The target is a DUF4440 domain-containing protein from Actinomycetes.

Target sequence: MDADELRRIERARLRALVEKDVVAAELVHADDFRLVTPSGLVWSKEEYLGGIANGEIDYRRFEAVSEIEVLADGALAVLRYRSAIEIAVKGNDSAKLDAWHLDVYAVGDDGMWRVRWSQATAIS

Starting minibinder sequence: HLSEGEKRRRLRAIMESAYARFVAKVRAAIAAARRNAPLGAEAAREDMIKDLKVARMIFLADTRMIHRNLFGDGEGAEDLYQRLLGDFLREQAQ

The two are predicted to dock like this:
Amino acid sequence: MDADELRRIERARLRALVEKDVVAAELVHADDFRLVTPSGLVWSKEEYLGGIANGEIDYRRFEAVSEIEVLADGALAVLRYRSAIEIAVKGNDSAKLDAWHLDVYAVGDDGMWRVRWSQATAIS
Amino acid sequence: HLSEGEKRRRLRAIMESAYARFVAKVRAAIAAARRNAPLGAEAAREDMIKDLKVARMIFLADTRMIHRNLFGDGEGAEDLYQRLLGDFLREQAQ
Repeated sequence: MDADELRRIERARLRALVEKDVVAAELVHADDFRLVTPSGLVWSKEEYLGGIANGEIDYRRFEAVSEIEVLADGALAVLRYRSAIEIAVKGNDSAKLDAWHLDVYAVGDDGMWRVRWSQATAIS
Repeated sequence: HLSEGEKRRRLRAIMESAYARFVAKVRAAIAAARRNAPLGAEAAREDMIKDLKVARMIFLADTRMIHRNLFGDGEGAEDLYQRLLGDFLREQAQ
């Protein structure tokens, strides 16, 4: 397992979300992916990527603005970094958010690393 | 499968929880602005407005995603969402 490869994958994942590249996003999110929102709700992969695909959620910016720290143990890795986000919900003006991100990656039986959990904590 | 009545009750419960968290974030933003105003009143106000926009956006994203999960995104779904959200917010303002 190569920490720089995971950093590259995470940056590409964020770009896919901004660009609405749902094909790329489907490949890097595990089928049982869960997003823990800043409000404490849990969204499934289908809910999250569906919302991006149909325009309900529009990331105008989503990028790491710190180093991506990687802590790895066997088939799991935790990535931690600060992100800068600009996001619009359909019918509303955008909001800018700085957040800590904790992302859990897992390697599948096919050897591919996919994000399994993602959690954002807003920095006020 | 949930009945329409069960879907409405579940949506309402989730809206209540999301709204309570929204109010808590609003109160925290106001408290932070009061603490920071002696250091720069205009900057404190701008930070508060940013925090309020984020809190509102989180609330709206949560309610939209839950509504779509329960009711789908077919014909009439957007109008239903806007009506149910509007009714809920009006009740909270009373």

Every structure and effect described here is computed, not measured.

## Round 1

Problem: What does mutating binder methionine 57 to glutamate do to complex formation?

Solution: Complex formation is predicted to be disfavoured, so the starting design remains the reference. Met57 rests against target Val89 and Ala95, whereas the variant cannot be placed reliably. A charge probably suits this nonpolar patch poorly.

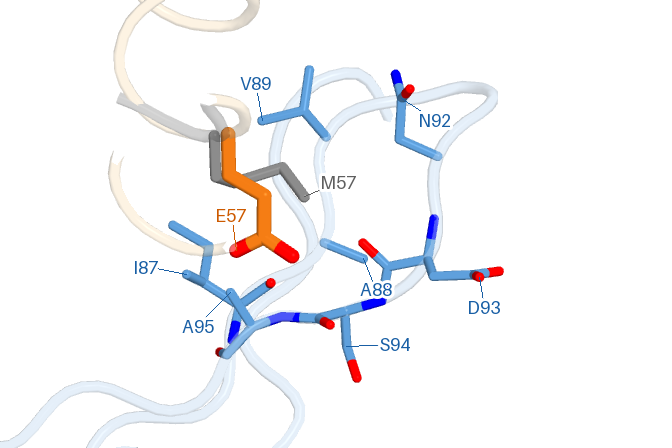
Methionine 57 to glutamate, overlaid on the reference pose near target Val89 and Ala95, with the old side chain gray, the new one orange and target residues blue. The close-ups each come from a single predicted structure, whose polar contacts are dashed; the description keeps to bonds found in a majority of the models.

## Round 2

Problem: How would binding shift on mutating binder aspartate 62 to phenylalanine?

Solution: It is predicted to weaken. Asp62 hydrogen-bonds to target Ser39 and touches Leu41. Phenylalanine cannot make that bond, which may explain why no dependable pose emerges. Asp62 stays.

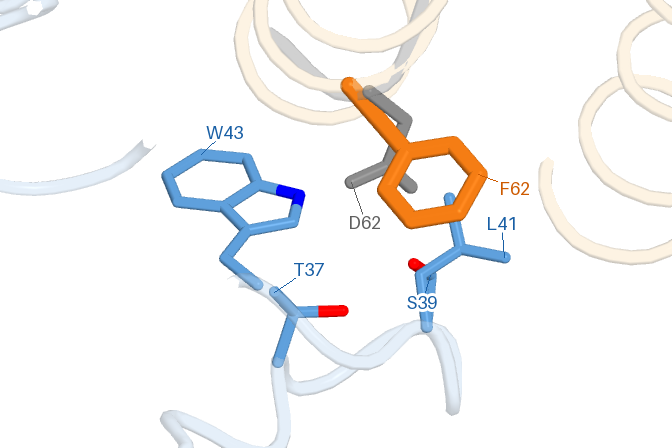
Aspartate 62 to phenylalanine, overlaid on the reference pose near target Ser39 and Leu41.

## Round 3

Problem: Does mutating binder isoleucine 58 to phenylalanine disrupt association?

Solution: No, predicted association is strongly promoted, and this variant becomes the reference. Ile58 touches only target Ser39, while Phe58 also reaches Pro38 and Leu97, suggesting that the ring covers more nonpolar surface. Binder Glu78 also gains a salt bridge to target Lys90.

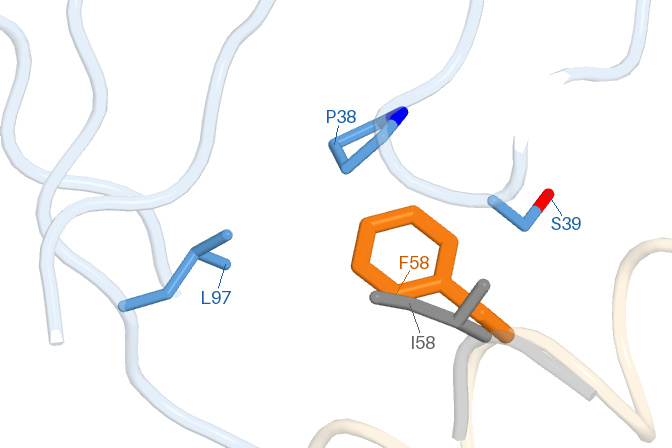
Isoleucine 58 to phenylalanine, beside target Pro38, Ser39 and Leu97.

## Round 4

Problem: Does affinity improve on mutating binder aspartate 62 to tryptophan and arginine 64 to alanine?

Solution: No, predicted affinity drops sharply, and neither mutation is kept. The pair removes the groups that hydrogen-bond to target Ser39 and the Lys90 backbone, and the pose becomes uncertain. Their separate costs are unknown.

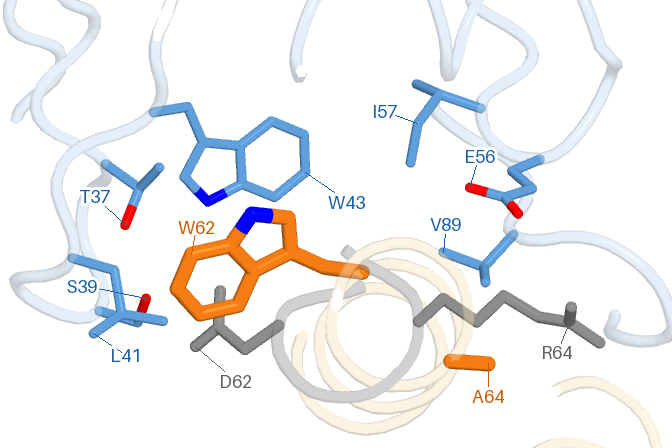
Aspartate 62 to tryptophan and arginine 64 to alanine, overlaid on the reference pose near target Ser39 and Glu56.

## Round 5

Problem: Does mutating binder arginine 27 to leucine improve or worsen binding?

Solution: It greatly worsens predicted binding, so Arg27 stays. Neither side chain makes steady target contact from this site in the first helix. Elsewhere, binder Glu78 loses its salt bridge to target Lys90, while binder Asp62 and Met65 gain contacts. These mixed changes do not readily explain the drop.

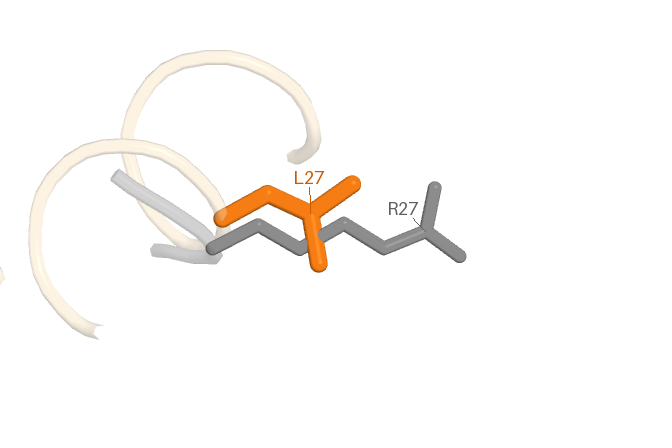
Arginine 27 to leucine, with no target residue close enough to draw.

## Round 6

Problem: What happens to complex formation on mutating binder methionine 65 to asparagine?

Solution: It is predicted to be strongly disfavoured, and Met65 is retained. Methionine lies against target Trp43 and Glu47, while the variant has no reliable pose. Shorter, polar asparagine probably covers the tryptophan ring less well.

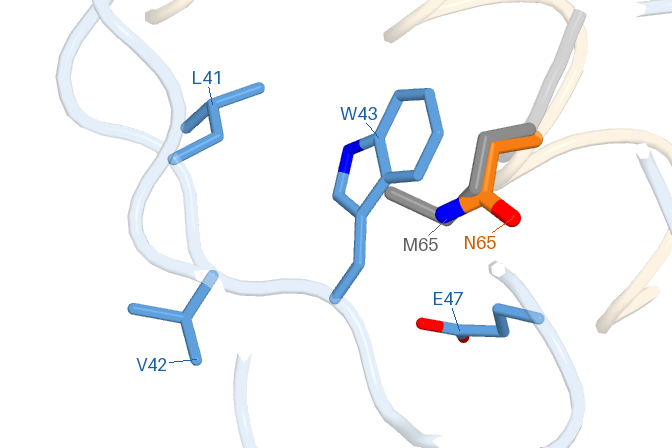
Methionine 65 to asparagine, near target Trp43 and Glu47.

## Round 7

Problem: How would binding respond to mutating binder asparagine 69 to methionine?

Solution: It is expected to weaken greatly, so the reference stands. Methionine still touches target Glu47 but loses asparagine's hydrogen bond to it, suggesting that this carboxylate needs a polar partner. Binder Arg64, Met65 and Glu78 also lose contacts.

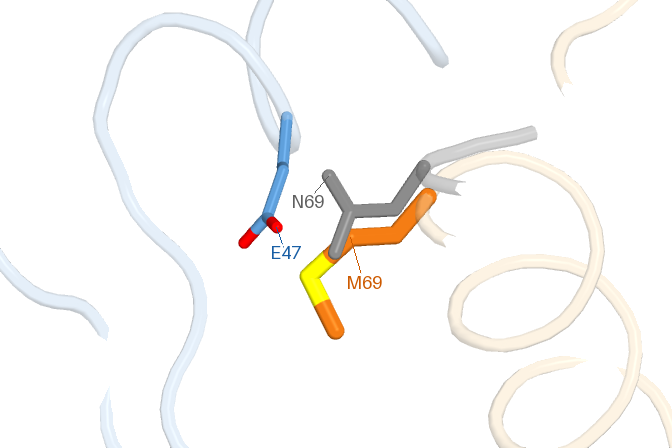
Asparagine 69 to methionine, beside target Glu47.

## Round 8

Problem: Is association disrupted by mutating binder aspartate 62 to glutamate?

Solution: Yes, predicted association is severely disrupted, and Asp62 stays. Glutamate keeps the charge but adds a methylene group, and no convincing pose results. Aspartate's bond to target Ser39 probably depends on its shorter reach.

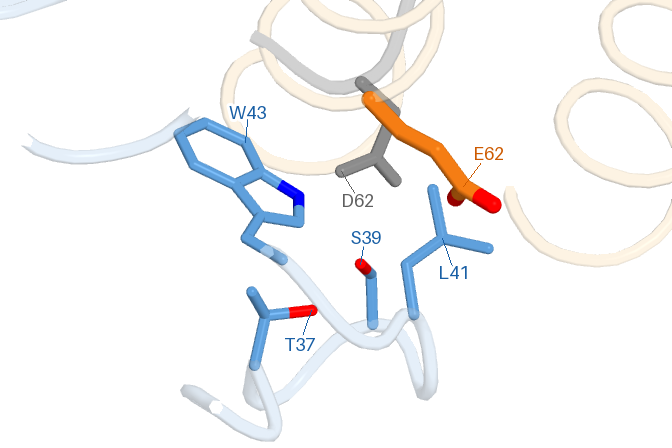
Aspartate 62 to glutamate, overlaid on the reference pose near target Ser39 and Leu41.

## Round 9

Problem: Could you tell me whether mutating binder phenylalanine 58 to methionine and aspartate 62 to glutamine improves affinity?

Solution: Computed affinity falls steeply, and both mutations are dropped. The binder gives up the ring against target Pro38 and Leu97 along with the carboxylate bonded to Ser39, and its placement becomes uncertain. Either loss could be responsible.

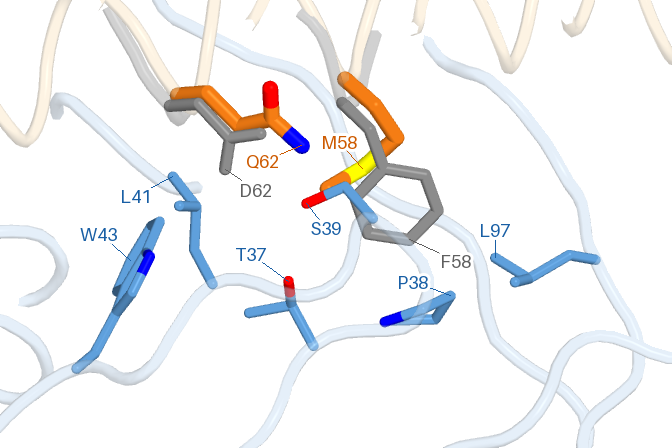
Phenylalanine 58 to methionine and aspartate 62 to glutamine, overlaid on the reference pose near target Pro38, Ser39 and Leu97.

## Round 10

Problem: Is binding better or worse after mutating binder arginine 21 to glutamate and alanine 61 to glycine?

Solution: Predicted binding is far worse, and neither is kept. Arg21 hydrogen-bonds to the backbone of target Ser39, and Ala61 touches target Trp43. The variant has no trustworthy pose. Charge reversal could be to blame, as could glycine's lost packing and tendency to loosen helices.

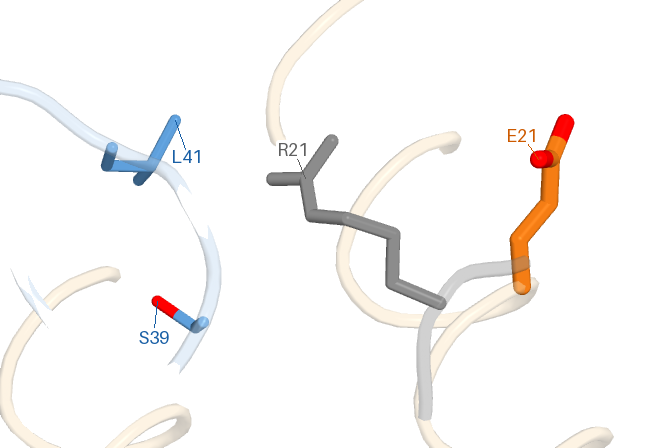
Arginine 21 to glutamate, overlaid on the reference pose near target Ser39 and Leu41.

## Round 11

Problem: How does mutating binder methionine 57 to leucine affect complex formation?

Solution: Complex formation is predicted to be disfavoured, leaving the reference unchanged. Both side chains meet target Ile87, Val89 and Ala95, but binder Arg64 loses packing and binder Asp73 loses its hydrogen bond to target Asn54. Branched leucine may seat the helix differently.

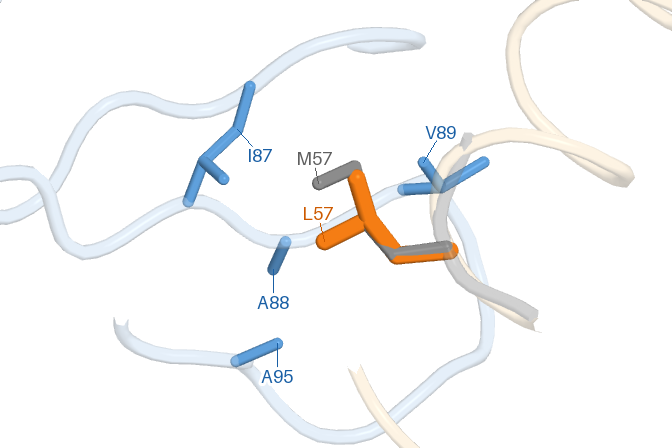
Methionine 57 to leucine, beside target Ile87, Val89 and Ala95.

## Round 12

Problem: Which way would binding shift on mutating binder aspartate 62 to leucine?

Solution: It is predicted to weaken sharply, so Asp62 remains. Leucine has a similar branched shape but cannot hydrogen-bond to target Ser39, and the pose is unresolved. Taken with the glutamate result, this suggests that both polarity and length matter.

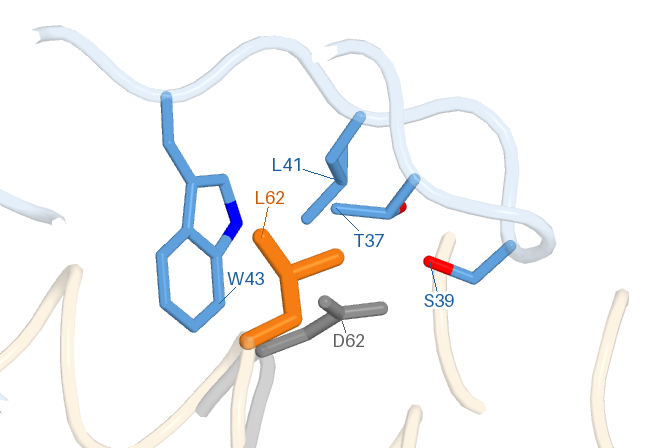
Aspartate 62 to leucine, overlaid on the reference pose near target Ser39 and Leu41.

## Round 13

Problem: Does mutating binder valine 54 to leucine disrupt association?

Solution: Yes, modelled association suffers, and Val54 stays. Either residue touches target Leu97, but with leucine present, binder Phe58 loses its own contact there. The larger side chain may compete with the ring for that surface.

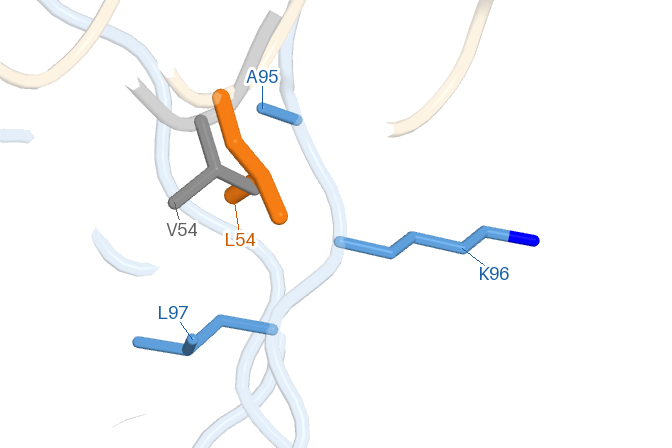
Valine 54 to leucine, near target Ala95, Lys96 and Leu97.

## Round 14

Problem: Does affinity improve on mutating binder asparagine 69 to arginine?

Solution: Yes, predicted affinity improves, and Arg69 joins Phe58 in the reference. The hydrogen bond to target Glu47 gives way to a salt bridge, and arginine also hydrogen-bonds to the backbone of target Val42. Its charge and reach apparently outweigh contacts lost by binder Arg64, Arg68 and Asp73.

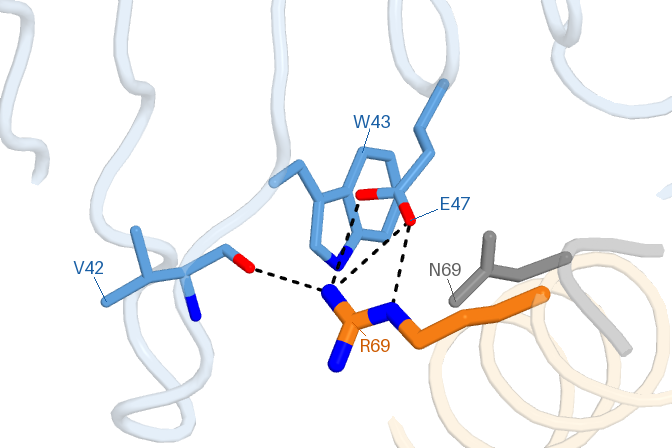
Asparagine 69 to arginine, beside target Val42, Trp43 and Glu47.

## Round 15

Problem: Does mutating binder valine 54 to tyrosine and leucine 60 to methionine improve or worsen binding?

Solution: It greatly worsens predicted binding, so neither is adopted. Val54 only grazes the target in this reference, while Tyr54 presses against target Leu97 and Ala122. Met60 keeps leucine's contact with target Asn92 but loses Val89. Added bulk at 54 or lost nonpolar packing at 60 could be responsible.

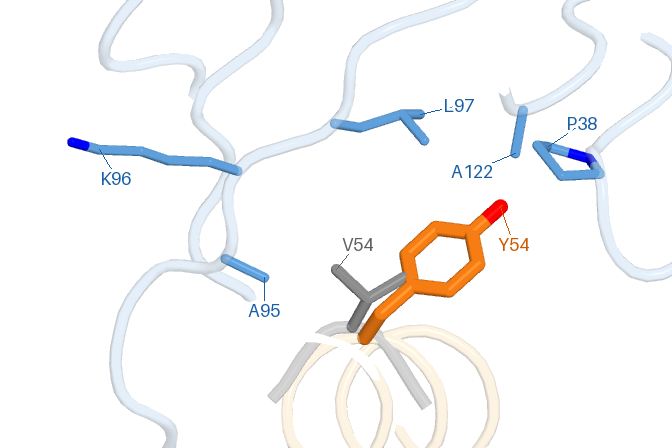
Valine 54 to tyrosine, near target Leu97 and Ala122.

## Round 16

Problem: What does mutating binder methionine 57 to serine and arginine 64 to tyrosine do to complex formation?

Solution: Complex formation is predicted to be strongly disfavoured, and the reference holds. Small, polar Ser57 merely brushes the nonpolar patch that methionine covers. Tyr64 hydrogen-bonds to target Glu56, replacing arginine's bond to the Lys90 backbone, and binder Arg56 loses its bond to target Asn92. Neither mutation can be blamed alone.

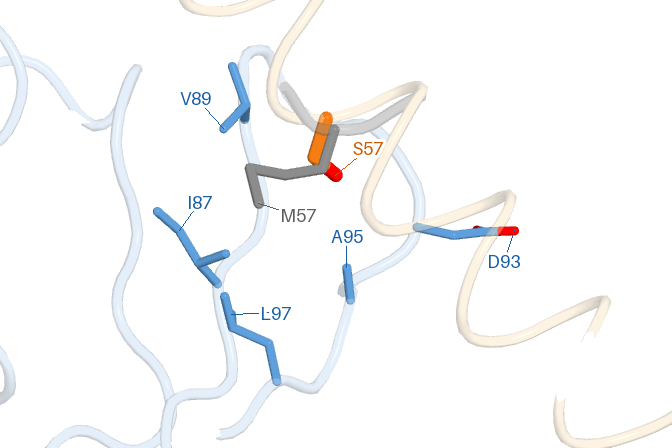
Methionine 57 to serine, near target Ile87, Val89 and Ala95.

## Round 17

Problem: How would binding shift on mutating binder methionine 57 to alanine and alanine 61 to leucine?

Solution: It is predicted to strengthen, and both mutations enter the reference. Ala57 gives up most of methionine's packing, but Leu61 settles against target Trp43 and Val89, which Ala61 only skims. Moving nonpolar bulk one helical turn along may fit this surface better, though neither mutation is tested alone.

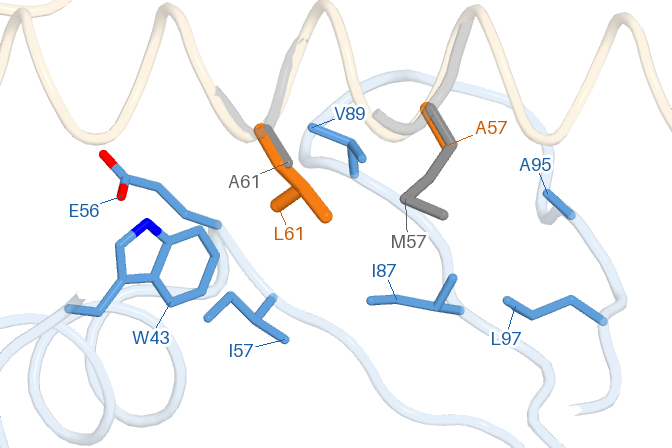
Methionine 57 to alanine and alanine 61 to leucine, near target Trp43, Val89 and Ala95.

## What the predictions favour

The best design overall ranks far above the start in predicted binding and carries Ala57, Phe58, Leu61 and Arg69.

Final sequence: HLSEGEKRRRLRAIMESAYARFVAKVRAAIAAARRNAPLGAEAAREDMIKDLKVARAFFLLDTRMIHRRLFGDGEGAEDLYQRLLGDFLREQAQ

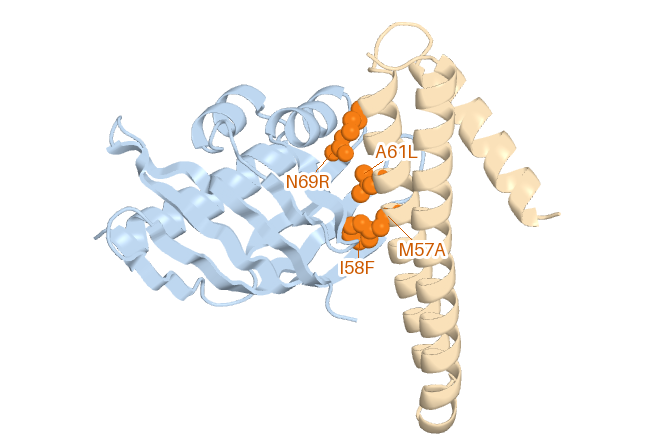
The final complex, with the target pale blue, the binder pale orange and side chains that differ from the start as orange spheres.

The binder's second helix carries this confidently modelled interface. At its centre, the predictions favour an aromatic ring at 58 against target Pro38 and Leu97, methionine at 65 against target Trp43, and leucine at 61 against target Trp43 and Val89, paired with alanine at binder position 57. Among these nonpolar groups, binder Asp62 bonds to target Ser39 and outranks every variant that replaces it.

Around that centre, the predictions favour arginine at 69, reaching target Glu47 and the Val42 backbone. Binder Leu60 and Arg64 lie against target Val89 and Lys90 respectively, though neither is varied alone. Binder Arg56 bonds to target Asn92 and binder Arg68 pairs with target Glu56, with no alternatives tried.

In the binder, the predictions argue against lengthening Asp62 or making it nonpolar, enlarging Val54, and placing glutamate or leucine at 57, asparagine at 65 or methionine at 69. They also disfavour leucine at 27, so a position without steady target contact is not necessarily free to change.